Biochemist: The target is the plasmid stabilization system protein ParE, from Bacteroidota: MAKEIIWTKRAISKFERIATYLEDHWSFNTAREFAIRTHQIIEIISEHPEIGTLEHAQNNIRGFKLTKHNRLFYRVSQKQIIILNLFDNRRNPSNKSF

The starting antibody Fv, numbered sequentially along each chain, is: VH: EVQLVESGGGLVQPKGSLKLSCAASGFTFNYEFMNWVRQAPGKGLEWVARIAVLPGDIVTYYADSVKDRFTISRDDSQSMLYLQMNNLKTEDTAMYYCVRSSGHYWGQGTSVTVSS VL: DIQMTQSPASLSASVGETVTITCRASGNIESFLAWFQQKQGKSPQLLVYNANSLKDGVPSRFSGSGSGTQYSLKINSLQPEDFGSYYCQHRLEVPWTFGGGTKLEIK

In silico complex, binder last:
């Protein structure tokens, strides 16, 4: 059964930054492919939340590698998948900020 | 070739309404973040609104100056971006530009004059 | 919200001179900064994105630099076609604010 997808404001901002970076730095097609892949992965996660790696057991936070450079973090609840963050390895090399 | 063509501008009285259109061609519109940016006569640029398509959601943003009066929308089947402008004020007088996400492509603009 | 302070507001220069326009952001914008040129009666045109990357077709006499909160656009050896208005814009997060602009005029 597919869970409801909820985006945090932080996650929305991160998605927009990555898409803008890809369009500016690489190409329009690269940014579009990122958006399509993100959409596909989130749909899979909504049906199969366990596909992501458990990153924080207490808060049921999982991570999933979207691309070579980008990682999606989400929390699983009974009814919802909460998209917490998208991490870009090239721009945020430091903390485990969910 | 990427093209953005705005239309629907004109002269309107305060408290009136207009709907601007932007026809997009030369790219796959469905996943693009689109913006409206305006420029009052003799003034600088002001971002007005943005519409983004996320997996499972469509998210809109507005500058404080237009919030609750303007509505940005899109029709992906026709590759059209819209700006519904209600309760217009003289301060909304400007050239309105349709802008693709990163600002690599701007339309020619459509002129809106709000005059009492 | 992040505010952009652009200076100078106007600038007079002669053909062949070198000019620098600056923008300061009220917070770190991580090099998510663009520069635009606007000629009278025309829509803005992108010159520089990501702080220091020139858009294809922009002459190499234009260069962008900076990081964090401080950014500059340098125009070497000014040509007649370079006169007009220039704007910076941050793209870190919505709202995407513009600098106040710099009008570059022939001296």
């Amino acid at each position: 059964m597919a869970k409801e997808i909820i985006w945090t404001k932080r996650a929305i901002s991160k998605f927009e930054r990555i898409a803008t970076y890809l369009e500016d730095h690489w190409s329009f097609n690269t940014a579009r492919e990122f958006a399509i892949r993100t959409h596909q992965i989130i749909e899979i996660i909504s049906e199969h939340p366990e596909i992501g790696t458990l990153e924080h057991a207490q808060n049921n936070i999982r991570g999933f590698k979207l691309t070579k450079h980008n990682r999606l973090f989400y929390r699983v609840s009974q009814k919802q998948i909460i998209i917490l963050n998208l991490f870009d390895n090239r721009r945020n090399p430091s903390n485990k900020s969910f | 070739e990427v093209q953005l063509v705005e239309s629907g501008g004109g002269l309107v009285q305060p408290k009136g309404s207009l709907k601007l259109s932007c026809a997009a061609s030369g790219f796959t519109f469905n996943y693009e973040f689109m913006n409206w940016v305006r420029q009052a006569p003799g003034k600088g640029l002001e971002w007005v609104a943005r519409i983004a398509v996320l997996p499972g959601d469509i998210v809109t943003y507005y500058a404080d100056s237009v919030k609750d009066r303007f509505t940005i929308s899109r029709d992906d089947s026709q590759s059209m971006l819209y700006l519904q402008m209600n309760n217009l004020k003289t301060e909304d007088t400007a050239m309105y530009y349709c802008v693709r996400s990163s600002g690599h492509y701007w339309g020619q603009g459509t002129s809106v004059t709000v005059s009492s | 919200d992040i505010q952009m302070t652009q200076s100078p507001a106007s600038l007079s220069a002669s053909v062949g001179e070198t000019v620098t326009i600056t923008c300061r952001a009220s917070g770190n914008i991580e090099s998510f900064l663009a520069w635009f040129q606007q000629k009278q009666g025309k829509s803005p045109q992108l010159l520089v994105y990501n702080a220091n990357s020139l858009k294809d077709g922009v002459p190499s006499r234009f260069s962008g630099s900076g990081s964090g909160t401080q950014y500059s656009l340098k125009i070497n050896s000014l040509q007649p076609e370079d006169f007009g208005s220039y704007y910076c814009q941050h793209r870190l997060e919505v709202p995407w604010t513009f600098g106040g602009g710099t009008k570059l005029e022939i001296k």

Structural biologist: Every structure and outcome here is computed, so each verdict comes from a prediction rather than an assay.

Biochemist: Heavy Ala52, in CDR-H2, only grazes target Glu16. Is A52S predicted to strengthen the hold on the target?

Structural biologist: Yes, predicted binding strengthens. Heavy Ser52 hydrogen-bonds to Glu16, probably because it offers the carboxylate a donor while adding little bulk. This becomes the working design.

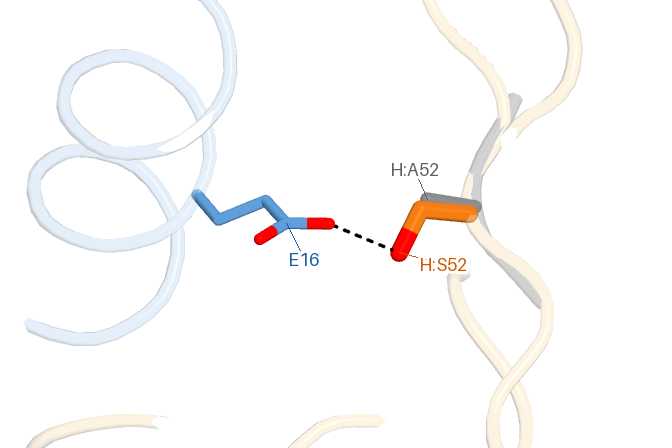
Heavy A52S beside target Glu16, with the old side chain gray, the new one orange and target residues blue. Each close-up shows one of several predicted models, with close polar atoms joined by dashes; the text counts only contacts that most of the models share.

Biochemist: Heavy Leu54, in the same loop, rests against target Trp7, Ile12 and Phe15. If I order L54H, should I expect better or worse binding than the working design?

Structural biologist: Worse; predicted binding drops. Histidine keeps those neighbors and even hydrogen-bonds to target Glu16, but a polar ring likely suits this hydrophobic patch less well than leucine. Leucine stays.

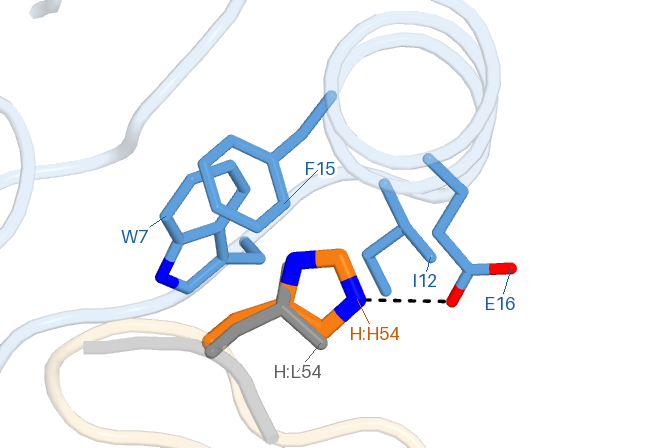
Heavy L54H with target Trp7, Ile12, Phe15 and Glu16.

Biochemist: Heavy Ser52 has that hydrogen bond to target Glu16. Is the modelled effect of S52Q enhancing, neutral or detrimental?

Structural biologist: Detrimental. Glutamine merely brushes target Ile12, and both position 52 and heavy Tyr61 lose their bonds to Glu16. The site seems to need a short donor, so we keep serine.

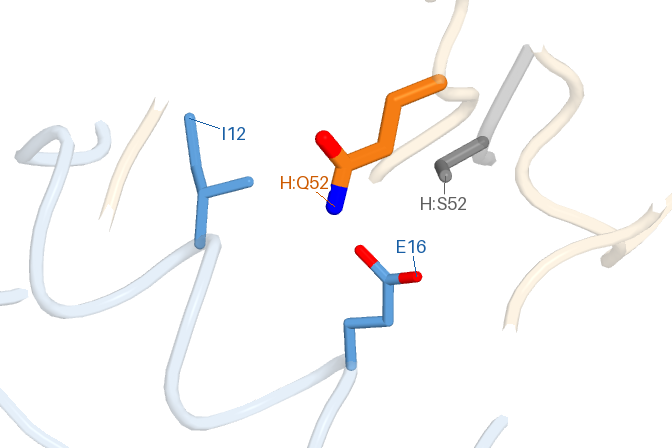
Heavy S52Q with target Ile12 and Glu16.

Biochemist: Heavy Asp57, also in CDR-H2, makes only slight contact with target Trp7. Does D57I compromise predicted binding?

Structural biologist: No, it's an improvement. Isoleucine settles against target Trp7 and Ile12. Replacing a charge with a branched hydrocarbon plausibly covers more of that nonpolar surface. D57I joins the working design.

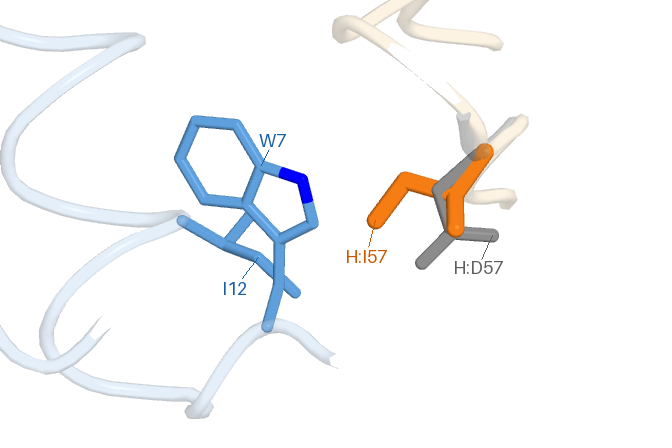
Heavy D57I with target Trp7 and Ile12.

Biochemist: Light Glu93, in CDR-L3, forms a salt bridge with target Arg17. Does modelled binding survive E93D intact?

Structural biologist: Yes, intact and about the same. Aspartate preserves the bridge and adds a hydrogen bond to target Ser13, without evident benefit. The working design retains glutamate.

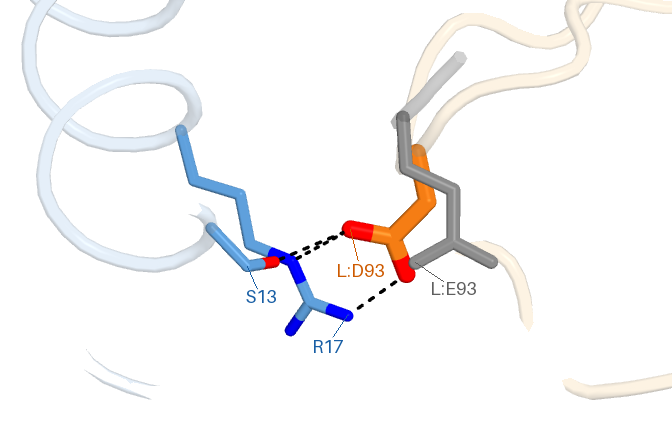
Light E93D with target Ser13 and Arg17.

Biochemist: Heavy Phe33, in CDR-H1, lies against target Phe15, Glu16 and Ala19. Is F33R expected to tighten binding?

Structural biologist: Yes, the prediction is stronger. Arginine forms salt bridges with target Glu16 and Glu23, hydrogen-bonds to Thr20 and the Glu16 backbone, and contacts Ala19. Its positive charge may complement this acidic helix face, though the Phe15 contact goes. We carry F33R forward.

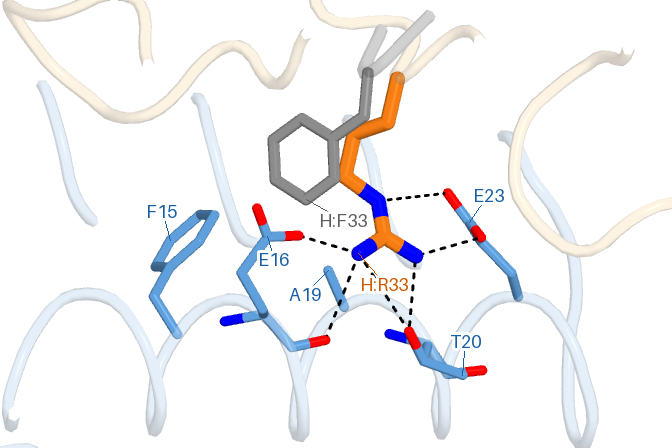
Heavy F33R with target Phe15, Glu16, Ala19, Thr20 and Glu23.

Biochemist: Heavy Ser102, in CDR-H3, skims target Thr20, Glu23 and Asp24. Would an S102A variant be predicted to bind better or worse?

Structural biologist: Neither, it's about the same. Alanine leans on target Glu23, and light Arg91 gains a salt bridge there, while heavy His104 loses its hold on target Asp24 and Phe28. The hydroxyl appears dispensable, but without a gain, serine stays.

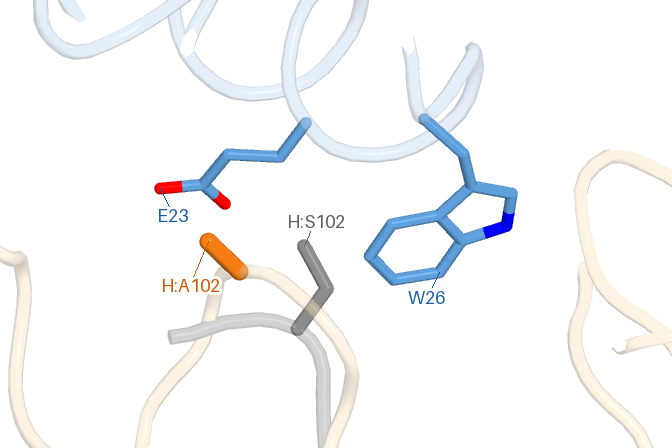
Heavy S102A with target Glu23 and Trp26, the old binder laid onto the new pose.

Biochemist: Heavy His104, in that loop, hydrogen-bonds to target Asp24 and touches Phe28. How would you classify the predicted effect of H104Y?

Structural biologist: Neutral. Tyrosine still bonds to Asp24 but gives up Phe28, and nearby contacts shuffle in both directions. The position looks tolerant, and we leave it as histidine.

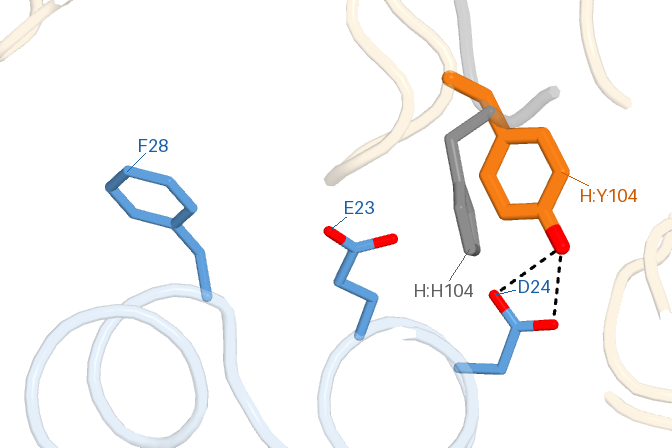
Heavy H104Y with target Glu23, Asp24 and Phe28.

Biochemist: Heavy Tyr31, in CDR-H1, sits against target Arg32 and Ile36, while heavy Gly56, in CDR-H2, hardly reaches target His39. Does Y31H/G56T hurt computed binding?

Structural biologist: No, it improves it, and both edits enter the working design. Histidine keeps tyrosine's partners. Threonine hydrogen-bonds to target Trp7 and rests on His39, and heavy Pro55 picks up target Ala35. Threonine's added contacts are a plausible explanation, but the edits arrive together, so neither can take the credit.

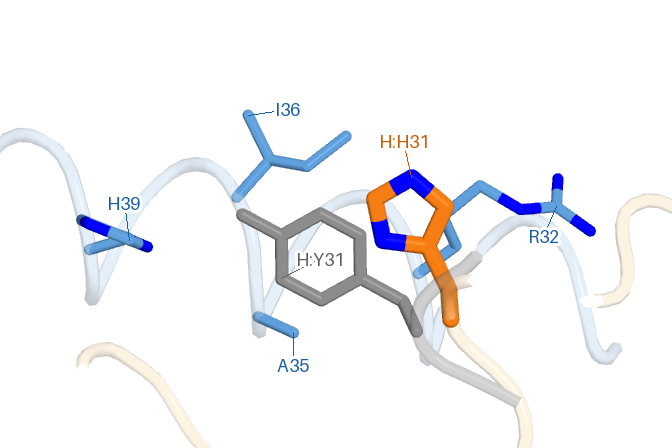
Heavy Y31H with target Arg32, Ala35, Ile36 and His39.

Biochemist: Heavy Thr56 now engages target Trp7 and His39, and heavy Ser101, in CDR-H3, hydrogen-bonds to target Glu23 and touches Phe28. Does predicted binding come through T56G/S101G intact?

Structural biologist: No, it weakens. Both glycines keep only faint contact, and the hydrogen bonds from those positions disappear. Extra loop flexibility might also cost something. We can't divide the loss between the edits, and we adopt neither.

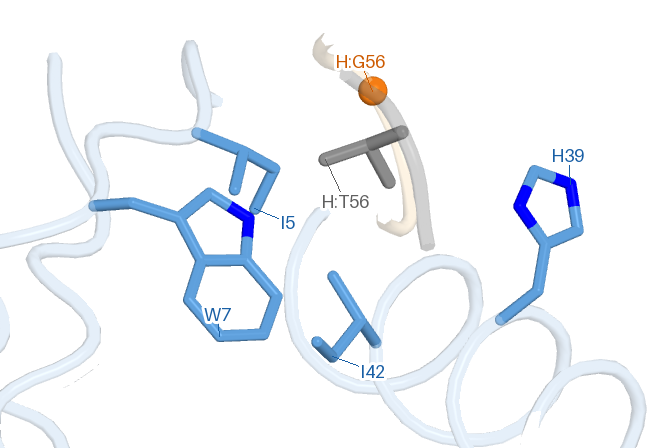
Heavy T56G with target Ile5, Trp7, His39 and Ile42.

Biochemist: Heavy Pro55, in CDR-H2, nestles among target Trp7, Phe15, Ala35, Thr38 and His39, and its backbone hydrogen-bonds to Trp7. Does P55R strengthen the modelled interaction?

Structural biologist: No, predicted binding gets far weaker. Arginine retains only His39, and neighboring heavy Thr56 loses its Trp7 and His39 contacts too. Proline's compact ring probably both fills this largely nonpolar hollow and shapes the loop, which a long, charged side chain would struggle to do. Proline remains.

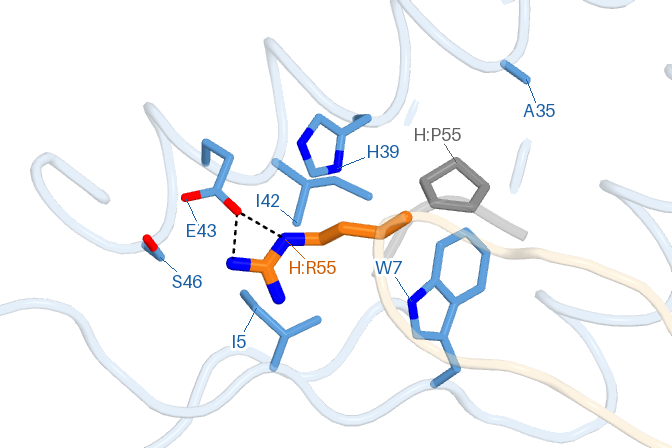
Heavy P55R with target Ile5, Trp7, Ala35, His39, Ile42, Glu43 and Ser46.

Biochemist: Heavy His104 still contacts target Asp24 and Phe28, and heavy Tyr105 just grazes Phe28. If I order H104N/Y105F, is the forecast better or worse?

Structural biologist: Neither; predicted binding is similar. Both new residues lack steady target contact, while heavy Ser102 now lies against target Glu23 and Phe28. This end of CDR-H3 may contribute little, or its neighbor may compensate. The working design is unchanged.

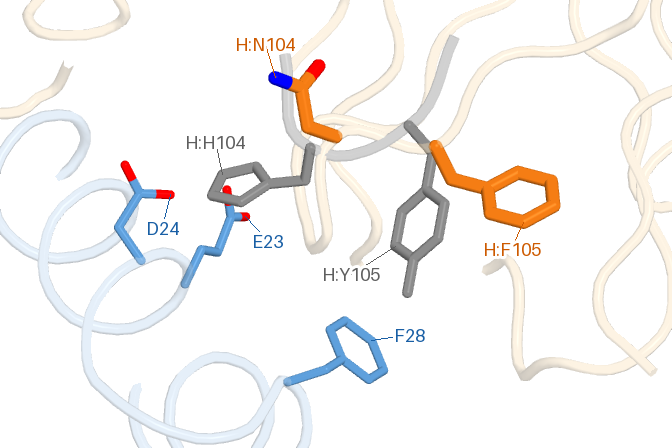
Heavy H104N/Y105F with target Glu23, Asp24 and Phe28.

Biochemist: Light Tyr49, a framework residue, lies against target Asp24 and His25 and hydrogen-bonds to His25. Is Y49S computed to be enhancing, neutral or detrimental?

Structural biologist: Neutral. Serine gives up His25 but still touches Asp24 and hydrogen-bonds to its backbone. That suggests the aromatic ring isn't essential here, though we keep tyrosine.

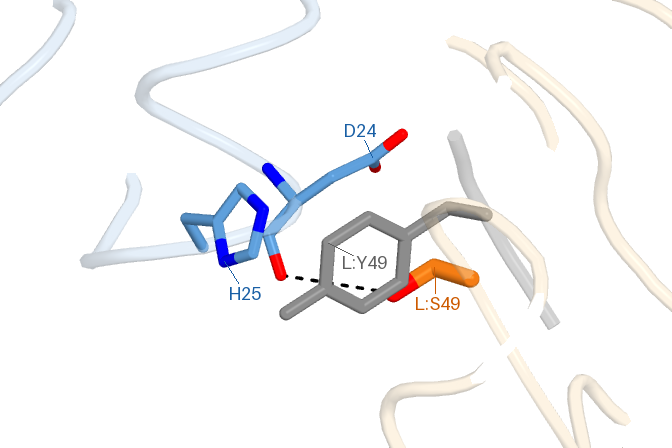
Light Y49S with target Asp24 and His25.

Biochemist: In the current model, light Glu93 only brushes target Ser13 and Arg17. Does E93Q compromise expected binding?

Structural biologist: No, it matches the working design. Glutamine sits just as loosely. Since neither shortening the side chain nor removing its charge matters much, the earlier salt bridge probably contributes little. Glutamate stays.

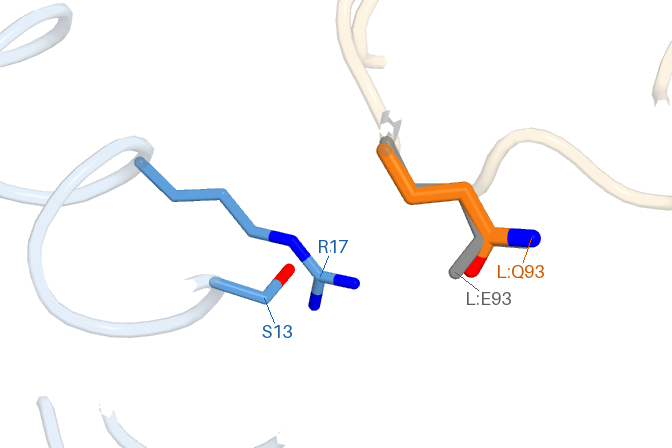
Light E93Q with target Ser13 and Arg17.

Biochemist: Heavy Arg33 bridges target Glu16 and Glu23, hydrogen-bonds to Thr20 and touches Ala19. Does predicted binding survive the reversion R33F?

Structural biologist: Yes, it's about the same. Phenylalanine returns to target Phe15, Glu16 and Ala19. Arginine's earlier advantage doesn't show now that heavy Y31H/G56T is present, and the contacts don't explain why. Either nonpolar contact or charge pairing seems workable here. We retain arginine.

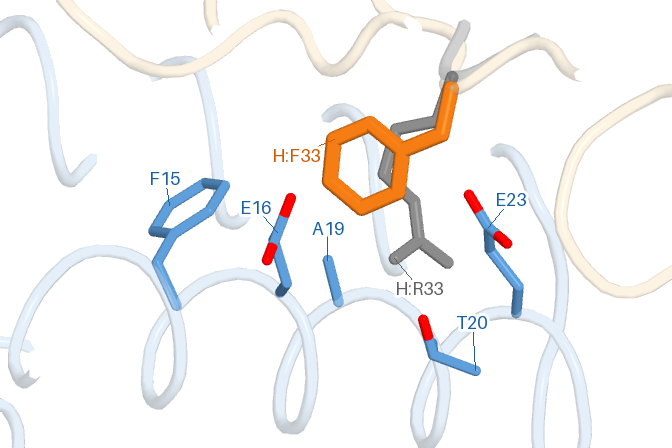
Heavy R33F with target Phe15, Glu16, Ala19, Thr20 and Glu23.

Biochemist: Heavy Thr28, in CDR-H1, rests against target Arg32. Is T28N predicted to strengthen the grip?

Structural biologist: No, predicted binding stays roughly where it is. Asparagine makes only glancing contact with Arg32, so this interaction likely counts for little. Threonine stays.

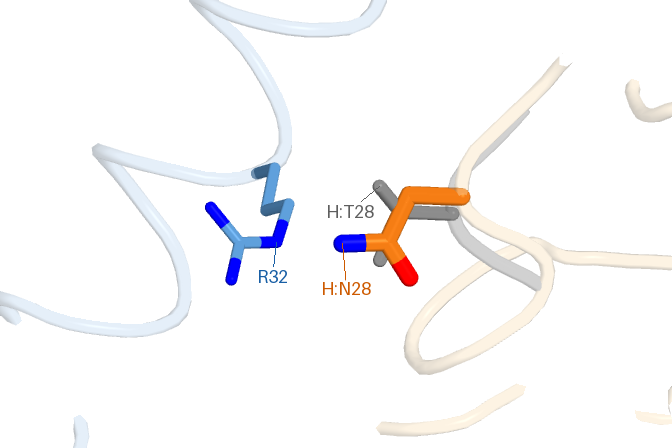
Heavy T28N with target Arg32.

Biochemist: Which design comes out best overall?

Structural biologist: The working design, carrying heavy Y31H/F33R/A52S/G56T/D57I and the original light chain. It is predicted to bind far better than the start, with a confidently modelled interface. Its sequence is: VH: EVQLVESGGGLVQPKGSLKLSCAASGFTFNHERMNWVRQAPGKGLEWVARISVLPTIIVTYYADSVKDRFTISRDDSQSMLYLQMNNLKTEDTAMYYCVRSSGHYWGQGTSVTVSS VL: DIQMTQSPASLSASVGETVTITCRASGNIESFLAWFQQKQGKSPQLLVYNANSLKDGVPSRFSGSGSGTQYSLKINSLQPEDFGSYYCQHRLEVPWTFGGGTKLEIK

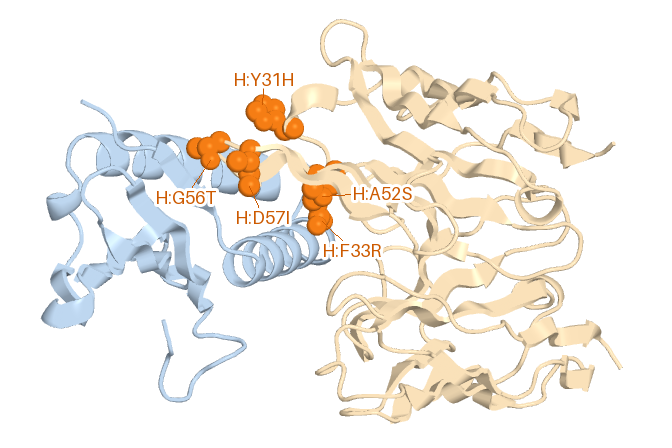
The whole final complex, with the target pale blue, the binder pale orange and side chains that differ from the start as orange spheres.

Biochemist: So what does this target want from a binder?

Structural biologist: The predictions chiefly favor a close fit from CDR-H2. Heavy Leu54 and Ile57 supply aliphatic side chains to the patch around target Trp7 and Ile12, while heavy Pro55 fits compactly between target Trp7, Phe15 and the helix bearing His39. Target Glu16 favors a short donor at heavy 52, alongside heavy Arg50 and Tyr61, which no edit probes. Heavy 33 accepts arginine or phenylalanine in the final setting.

Heavy His31 with Thr56 is favored as a pair, and keeping Thr56 and Ser101 is preferable to making both glycine. Heavy 28, 102, 104 and 105 and light 49 and 93 tolerate the substitutions tried without predicted gain.

The predictions argue against polar or charged residues on the hydrophobic patch, a long side chain at heavy 52 and, most strongly, arginine in place of heavy Pro55. They favor matching each side chain's size and polarity to its surroundings over simply adding hydrogen bonds.